The target is subunit F of the Na(+)-translocating NADH-quinone reductase from Bacteroidota, possibly just one domain of it. The binding site spans several strands, a lysine-rich loop and a neighbouring helical stretch, and the binder is a 92-residue miniprotein.

Target sequence: MNIVGRELEADGFEFMAVNSKPKKNPQFMCLKEKKLHFIVVRNVVYPKNPRAYDTVFMKKMKENAEKFEARAYYAGVGLSNATDQKLPVSLNEDYVVDYDGLIEV

Starting binder: SDDEDEFGFIIIPGKLKKPISEKKLKKILKKELEEYLKDDPDYKYEVEVFVVYGKDPNIANVLVNLGDVDDEYEDEIVEVVEDKVKEVIKNQ

In silico complex, binder last:
Amino acid sequence: MNIVGRELEADGFEFMAVNSKPKKNPQFMCLKEKKLHFIVVRNVVYPKNPRAYDTVFMKKMKENAEKFEARAYYAGVGLSNATDQKLPVSLNEDYVVDYDGLIEV
Amino acid sequence: SDDEDEFGFIIIPGKLKKPISEKKLKKILKKELEEYLKDDPDYKYEVEVFVVYGKDPNIANVLVNLGDVDDEYEDEIVEVVEDKVKEVIKNQ
């Protein structure tokens, strides 16, 4: 379970379903206070801004969520090389996470 | 982009005549999937059922979580589950 999932759990979200397959969205479907939440997670490599999401895609996700009386969110997880942010990010090297919570769309 | 358009969860909206038991529906779906998968009895899958009511208490979304199902089975299993959930709602 990644950083987004851990923070959702800590904030009292109940997980209904999780997508891990490529091109399947959203990544999380959660329930909190009897309301469905669709959460799209994107890993964003420096220097791209992890708070900047694909607005066309997220509009479609919002419209889909509204069909089910659900709220839609974007969770951008920024990744950078811990030694030098201009170096590539690798799972075999230290990296820094820049994650600042959910953005409701 | 178009390559991120696929919605990857089973959610069946429906107008309910009476509340649906998540436990009973889970058992019904497991039985249907067991029959569909009888030629591969060792195949592991999940079935979790959630019924989420909307603002109108007679309208609900029936969510079915199958976990990560192999691509080989996914389309057929989704269809089996969706059809059975719709049948249960219709036959209330």

Every structure and verdict here comes from computed predictions, not from measured affinities. Each variant is compared with the baseline, the best design up to that point.

Q: With histidine in place of the binder's Lys55, would predicted binding suffer?

A: No, it would hold steady. Lys55 sits in a loop and hydrogen-bonds through its backbone to the target's Glu69, whereas histidine only grazes that residue. The bond seems to be dispensable here, and the baseline keeps lysine.

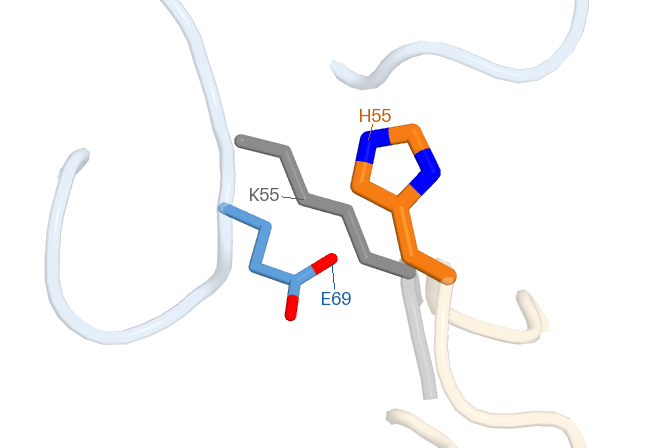
Histidine in place of Lys55 near the target's Glu69, with the old side chain in gray, the new one in orange and target residues in blue. Throughout, dashed lines are the polar contacts of just the one model drawn; some don't hold up in repeat predictions, and the text doesn't count them.

Q: Good or bad for predicted binding: glutamate in place of the binder's Lys31?

A: Neither. This position is in the binder's first helix, and neither side chain makes lasting contact with the target, which probably explains why reversing the charge matters so little. Lys31 stays.

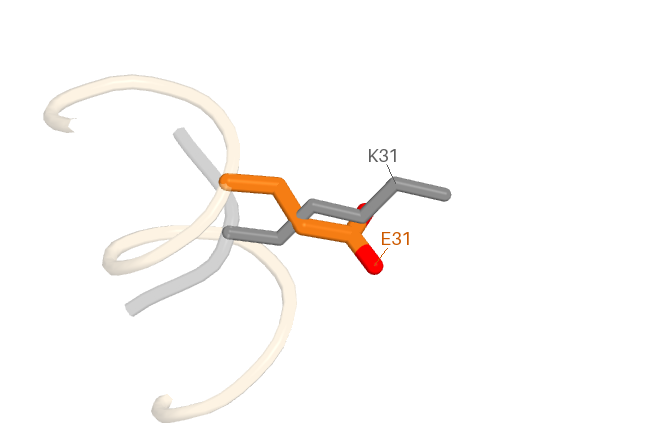
Glutamate in place of Lys31, with no target residue near enough to draw.

Q: With methionine in place of the binder's Leu63, does predicted binding go down?

A: Yes, it goes down. From the binder's third strand, Leu63 rests against the target's Met16, Met29 and Leu36. With methionine, the binder cannot be placed reliably on the target. Methionine is also hydrophobic, but its longer, unbranched chain may fit this patch poorly. Leu63 stays.

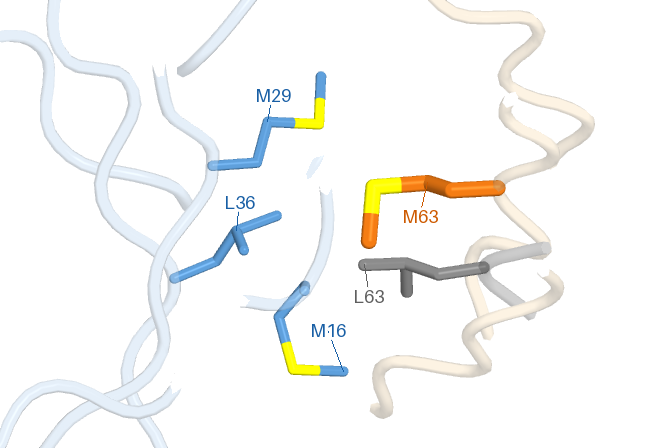
Methionine in place of Leu63, with the target's Met16, Met29 and Leu36.

Q: If we put glutamine in place of the binder's Glu4, would binding be expected to suffer?

A: No, it would stay about the same. This loop glutamate only brushes the target's Lys23, and glutamine makes equally faint contact with the target's Asn25 and Phe57. The charge apparently contributes little, and the baseline is unchanged.

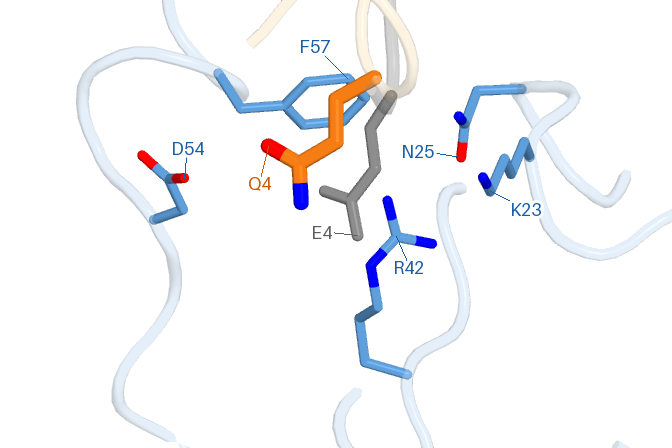
Glutamine in place of Glu4, with the target's Lys23, Asn25, Arg42, Asp54 and Phe57.

Q: Is tyrosine in place of the binder's Ser1 good or bad for modelled binding?

A: Neither good nor bad. Ser1 makes a backbone hydrogen bond to the target's Asp54, while tyrosine finds no stable partner. Chain ends are often mobile, so that bond may be worth little. Ser1 stays.

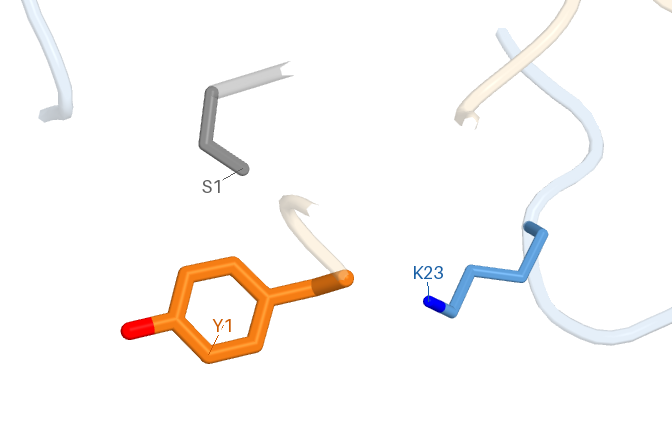
Tyrosine in place of Ser1 near the target's Lys23, with the old binder overlaid on the new pose.

Q: Does predicted binding drop with tyrosine in place of the binder's Phe9?

A: Yes, sharply. Phe9 reaches from a loop to six target residues: Ala17, Val18, Asn19, Pro26, Phe28 and Met29. The tyrosine variant has no dependable binding pose. Tyrosine adds just a hydroxyl, which suggests that this largely nonpolar pocket lacks either room or a hydrogen-bond partner for it. Phe9 stays.

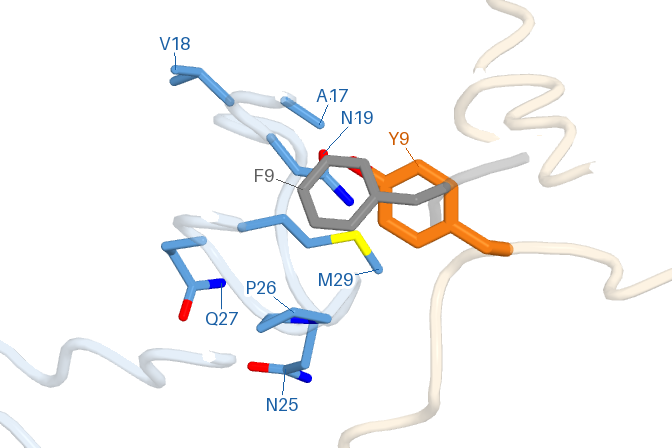
Tyrosine in place of Phe9, with target residues including Ala17, Val18, Asn19, Pro26 and Met29.

Q: With histidine in place of the binder's Gly54, would computed binding suffer?

A: No, it would actually improve. Glycine has no side chain, and from this loop it scarcely reaches the target's Glu69. Histidine lies against both Phe68 and Glu69 of the target, and the binder's Asn61 gains contact with the target's Leu36. A flat, polar ring plausibly suits a spot with one aromatic and one acidic neighbour. His54 joins the baseline.

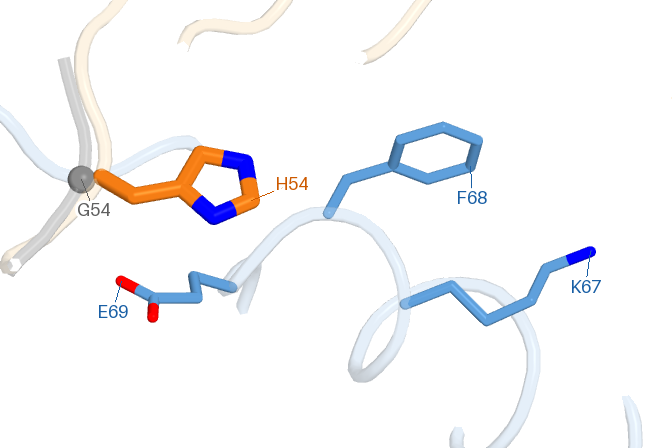
Histidine in place of Gly54, with the target's Lys67, Phe68 and Glu69.

Q: Good or bad for predicted binding: asparagine in place of the binder's His54?

A: Bad. Asparagine touches the target's Glu69 and even hydrogen-bonds to it, but gives up histidine's contact with the target's Phe68. The binder's Lys55 also loses its backbone bond to Glu69, and its Asn61 and Leu63 both lose touch with the target's Leu36. One new hydrogen bond apparently cannot make up for all that, so His54 stays.

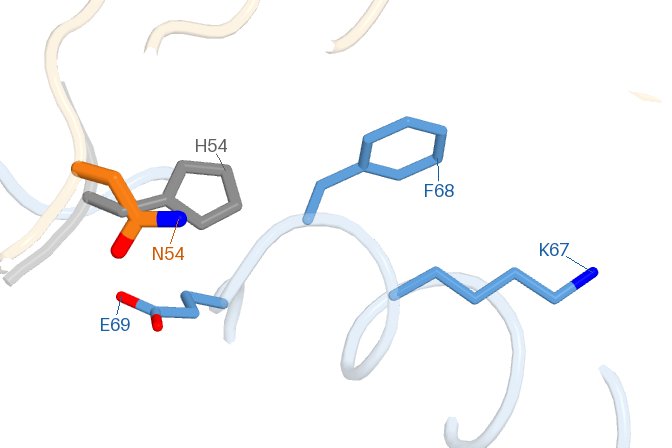
Asparagine in place of His54, with the target's Lys67, Phe68 and Glu69.

Q: With aspartate in place of the binder's Glu74, does modelled binding go down?

A: Yes, a long way. Glu74, in the binder's second helix, forms salt bridges with the target's Lys21 and Lys24. With aspartate, the prediction cannot settle on a complex. The charge is the same, but the side chain is one carbon shorter and may not reach both lysines. Aspartate is also less at home in helices. Glu74 stays.

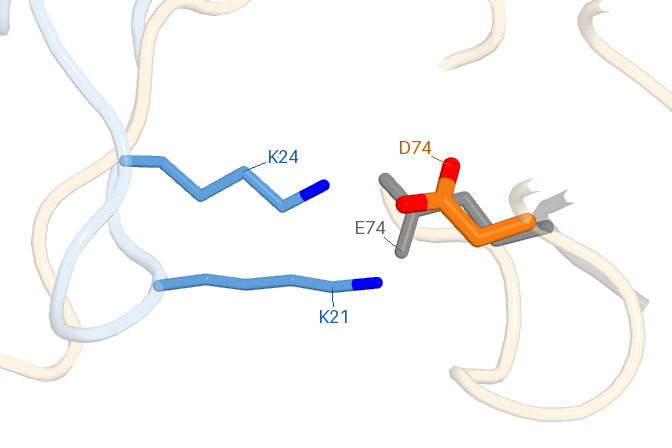
Aspartate in place of Glu74 by the target's Lys21 and Lys24, with the variant overlaid on the baseline's pose.

Q: If we put leucine in place of the binder's Phe9, would predicted binding suffer?

A: Yes, badly. Phenylalanine nestles among the target's Ala17 to Asn19, Pro26, Phe28 and Met29, while leucine leaves the binder without a convincing pose. Leucine is nonpolar but smaller and not flat. Taken with the tyrosine result, this suggests a pocket closely matched to a plain phenyl ring. Phe9 stays.

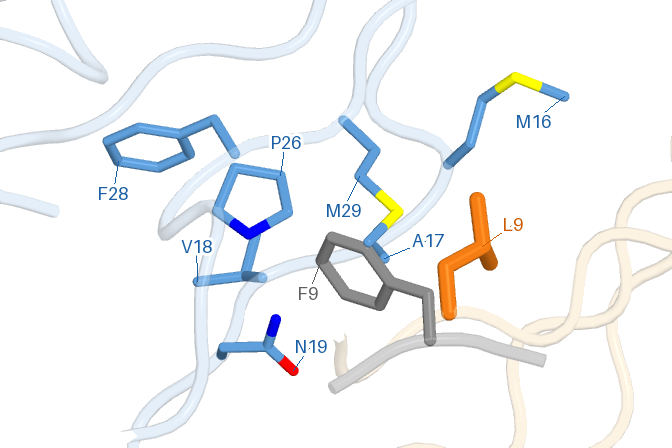
Leucine in place of Phe9, with target residues including Ala17, Val18, Asn19, Pro26, Phe28 and Met29.

Q: Is leucine in place of the binder's His54 good or bad for computed binding?

A: Bad. Leucine still leans on the target's Glu69 but misses the target's Phe68. Of glycine, asparagine, leucine and histidine, only histidine engages Phe68, so that ring contact is a likely source of its advantage. The baseline keeps His54.

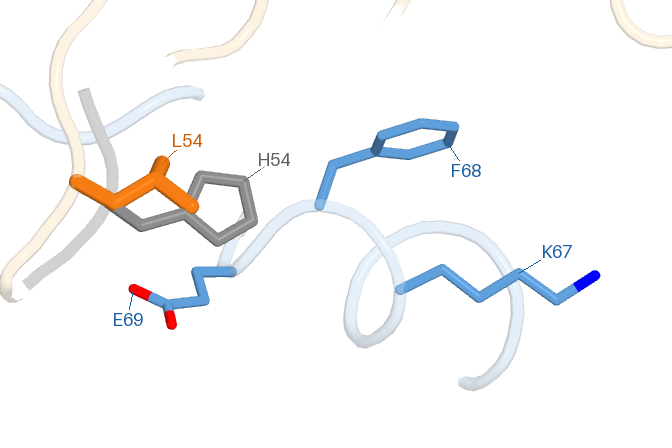
Leucine in place of His54, with the target's Lys67, Phe68 and Glu69.

Q: Does predicted binding fall with leucine in place of the binder's Asp70?

A: Yes, steeply. Asp70 is a loop residue that only skims the target's Lys21, yet the leucine variant has no trustworthy pose. The contacts do not explain so large an effect. Aspartate may help shape the turn into the binder's second helix, or add useful negative charge near the target's lysines. Asp70 stays.

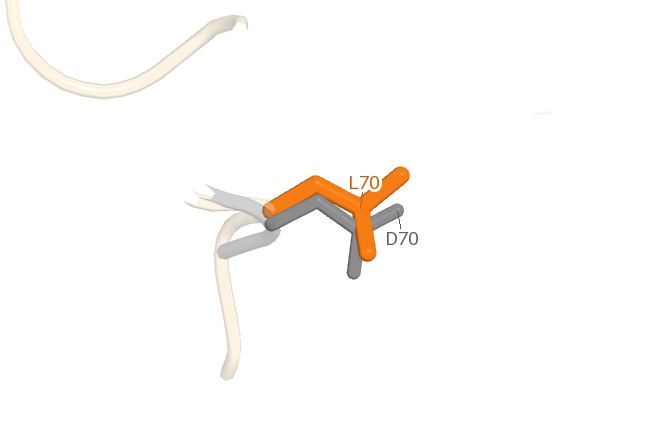
Leucine in place of Asp70, with the variant overlaid on the baseline's pose and no target residue near enough to draw.

Q: With alanine in place of the binder's Ile11, would binding be expected to suffer?

A: Yes, severely. Ile11, on the binder's first strand, presses against the target's Met29 and Phe68. With alanine, the binder's position becomes uncertain. A lone methyl group probably leaves a gap between these hydrophobic surfaces, and alanine favors strands less than isoleucine does. Ile11 stays.

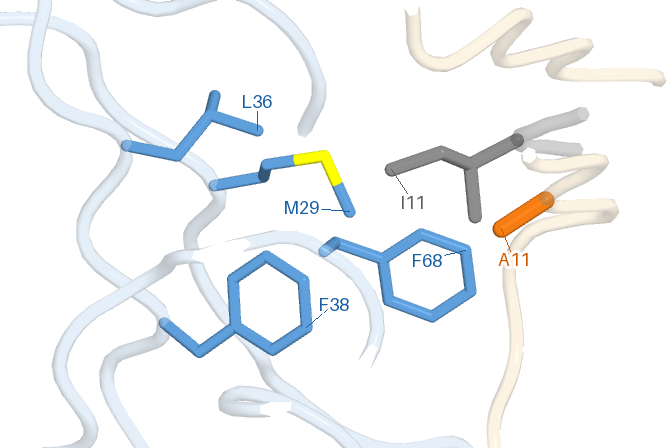
Alanine in place of Ile11, with the target's Met29, Leu36, Phe38 and Phe68.

Q: Good or bad for predicted binding: isoleucine in place of the binder's Leu63?

A: Good, by a wide margin. Isoleucine meets the same target residues as leucine, Met16, Met29 and Leu36, and the binder's Ile11 even loses its contact with Met29. The contacts alone therefore do not account for the gain. Isoleucine branches right beside the backbone, which favors strands and may hold the side chain in a snugger fit. Ile63 joins His54 in the baseline.

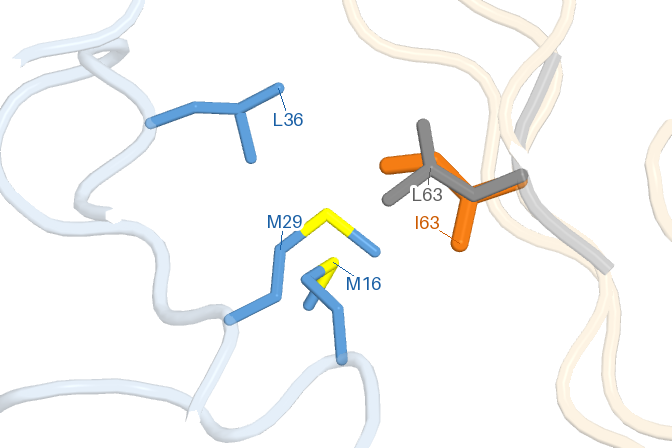
Isoleucine in place of Leu63, with the target's Met16, Met29 and Leu36.

Q: With leucine in place of the binder's Val52, does computed binding go down?

A: Yes, it does. From the binder's second strand, both side chains touch the target's Leu31 and Leu36, so no lost partner explains the drop. Leucine's extra carbon may crowd the spot, and it lacks valine's strand-friendly branching. Val52 stays.

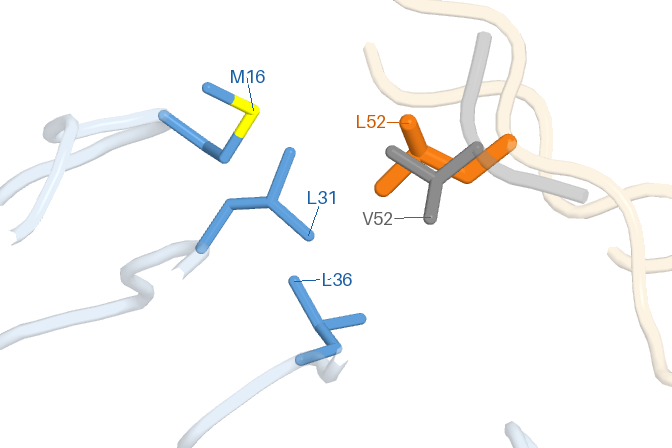
Leucine in place of Val52, with the target's Met16, Leu31 and Leu36.

Q: If we put methionine in place of the binder's Ile63, would predicted binding suffer?

A: Yes, greatly. Isoleucine sits against the target's Met16, Met29 and Leu36, while methionine again yields no reliable complex, this time with His54 present. The order of isoleucine, then leucine, then methionine fits a preference for compact, branched side chains. Ile63 stays.

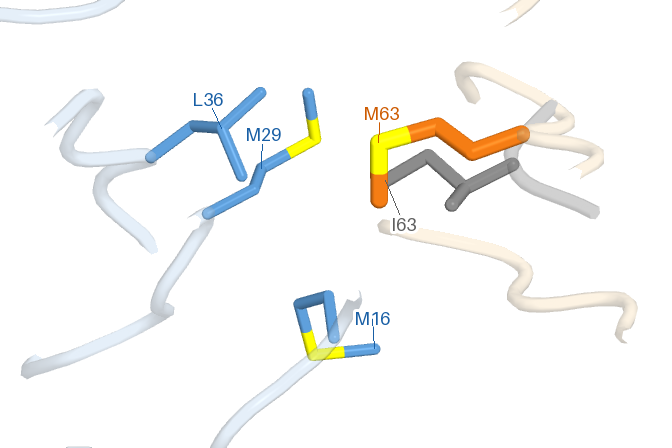
Methionine in place of Ile63, with the target's Met16, Met29 and Leu36.

The best design overall carries two changes, histidine in place of Gly54 and isoleucine in place of Leu63. It is predicted to bind far better than the starting binder, and its interface is modelled with confidence.

Final binder: SDDEDEFGFIIIPGKLKKPISEKKLKKILKKELEEYLKDDPDYKYEVEVFVVYHKDPNIANVIVNLGDVDDEYEDEIVEVVEDKVKEVIKNQ

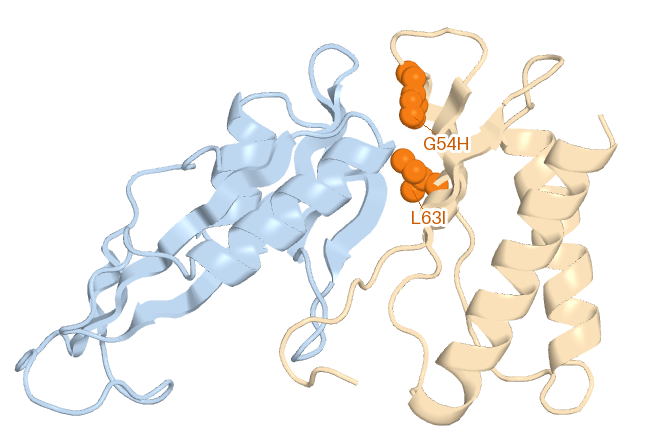
The final complex, with the target in pale blue, the binder in pale orange and the changed side chains as orange spheres.

So what does this target want? The predictions favor a closely fitted hydrophobic centre. That means phenylalanine at binder position 9, in the pocket by the target's Pro26, Phe28 and Met29, and isoleucine at 63, against the target's Met16, Met29 and Leu36. Beside them, they favor the binder's Ile11 on the target's Phe68 and its Val52 on the target's Leu31 and Leu36.

At the edges, they favor histidine at binder position 54, reaching the target's Phe68 and Glu69, and glutamate at 74, bridging the target's Lys21 and Lys24, with the binder's Asp70 kept nearby. The binder's Glu6, Gly8 and Asn65 hydrogen-bond to the target's backbone and its Asp71 pairs with the target's Lys21, though no variant tests these. Binder positions 1, 4, 31 and 55 each tolerate the one change tried.

The predictions argue against tyrosine or leucine at binder position 9, alanine at 11, leucine at 52 or 70, asparagine or leucine at 54, methionine at 63 and aspartate at 74. Many of these look like mild swaps, but on this surface the predictions favor the right shape and reach as well as the right chemistry.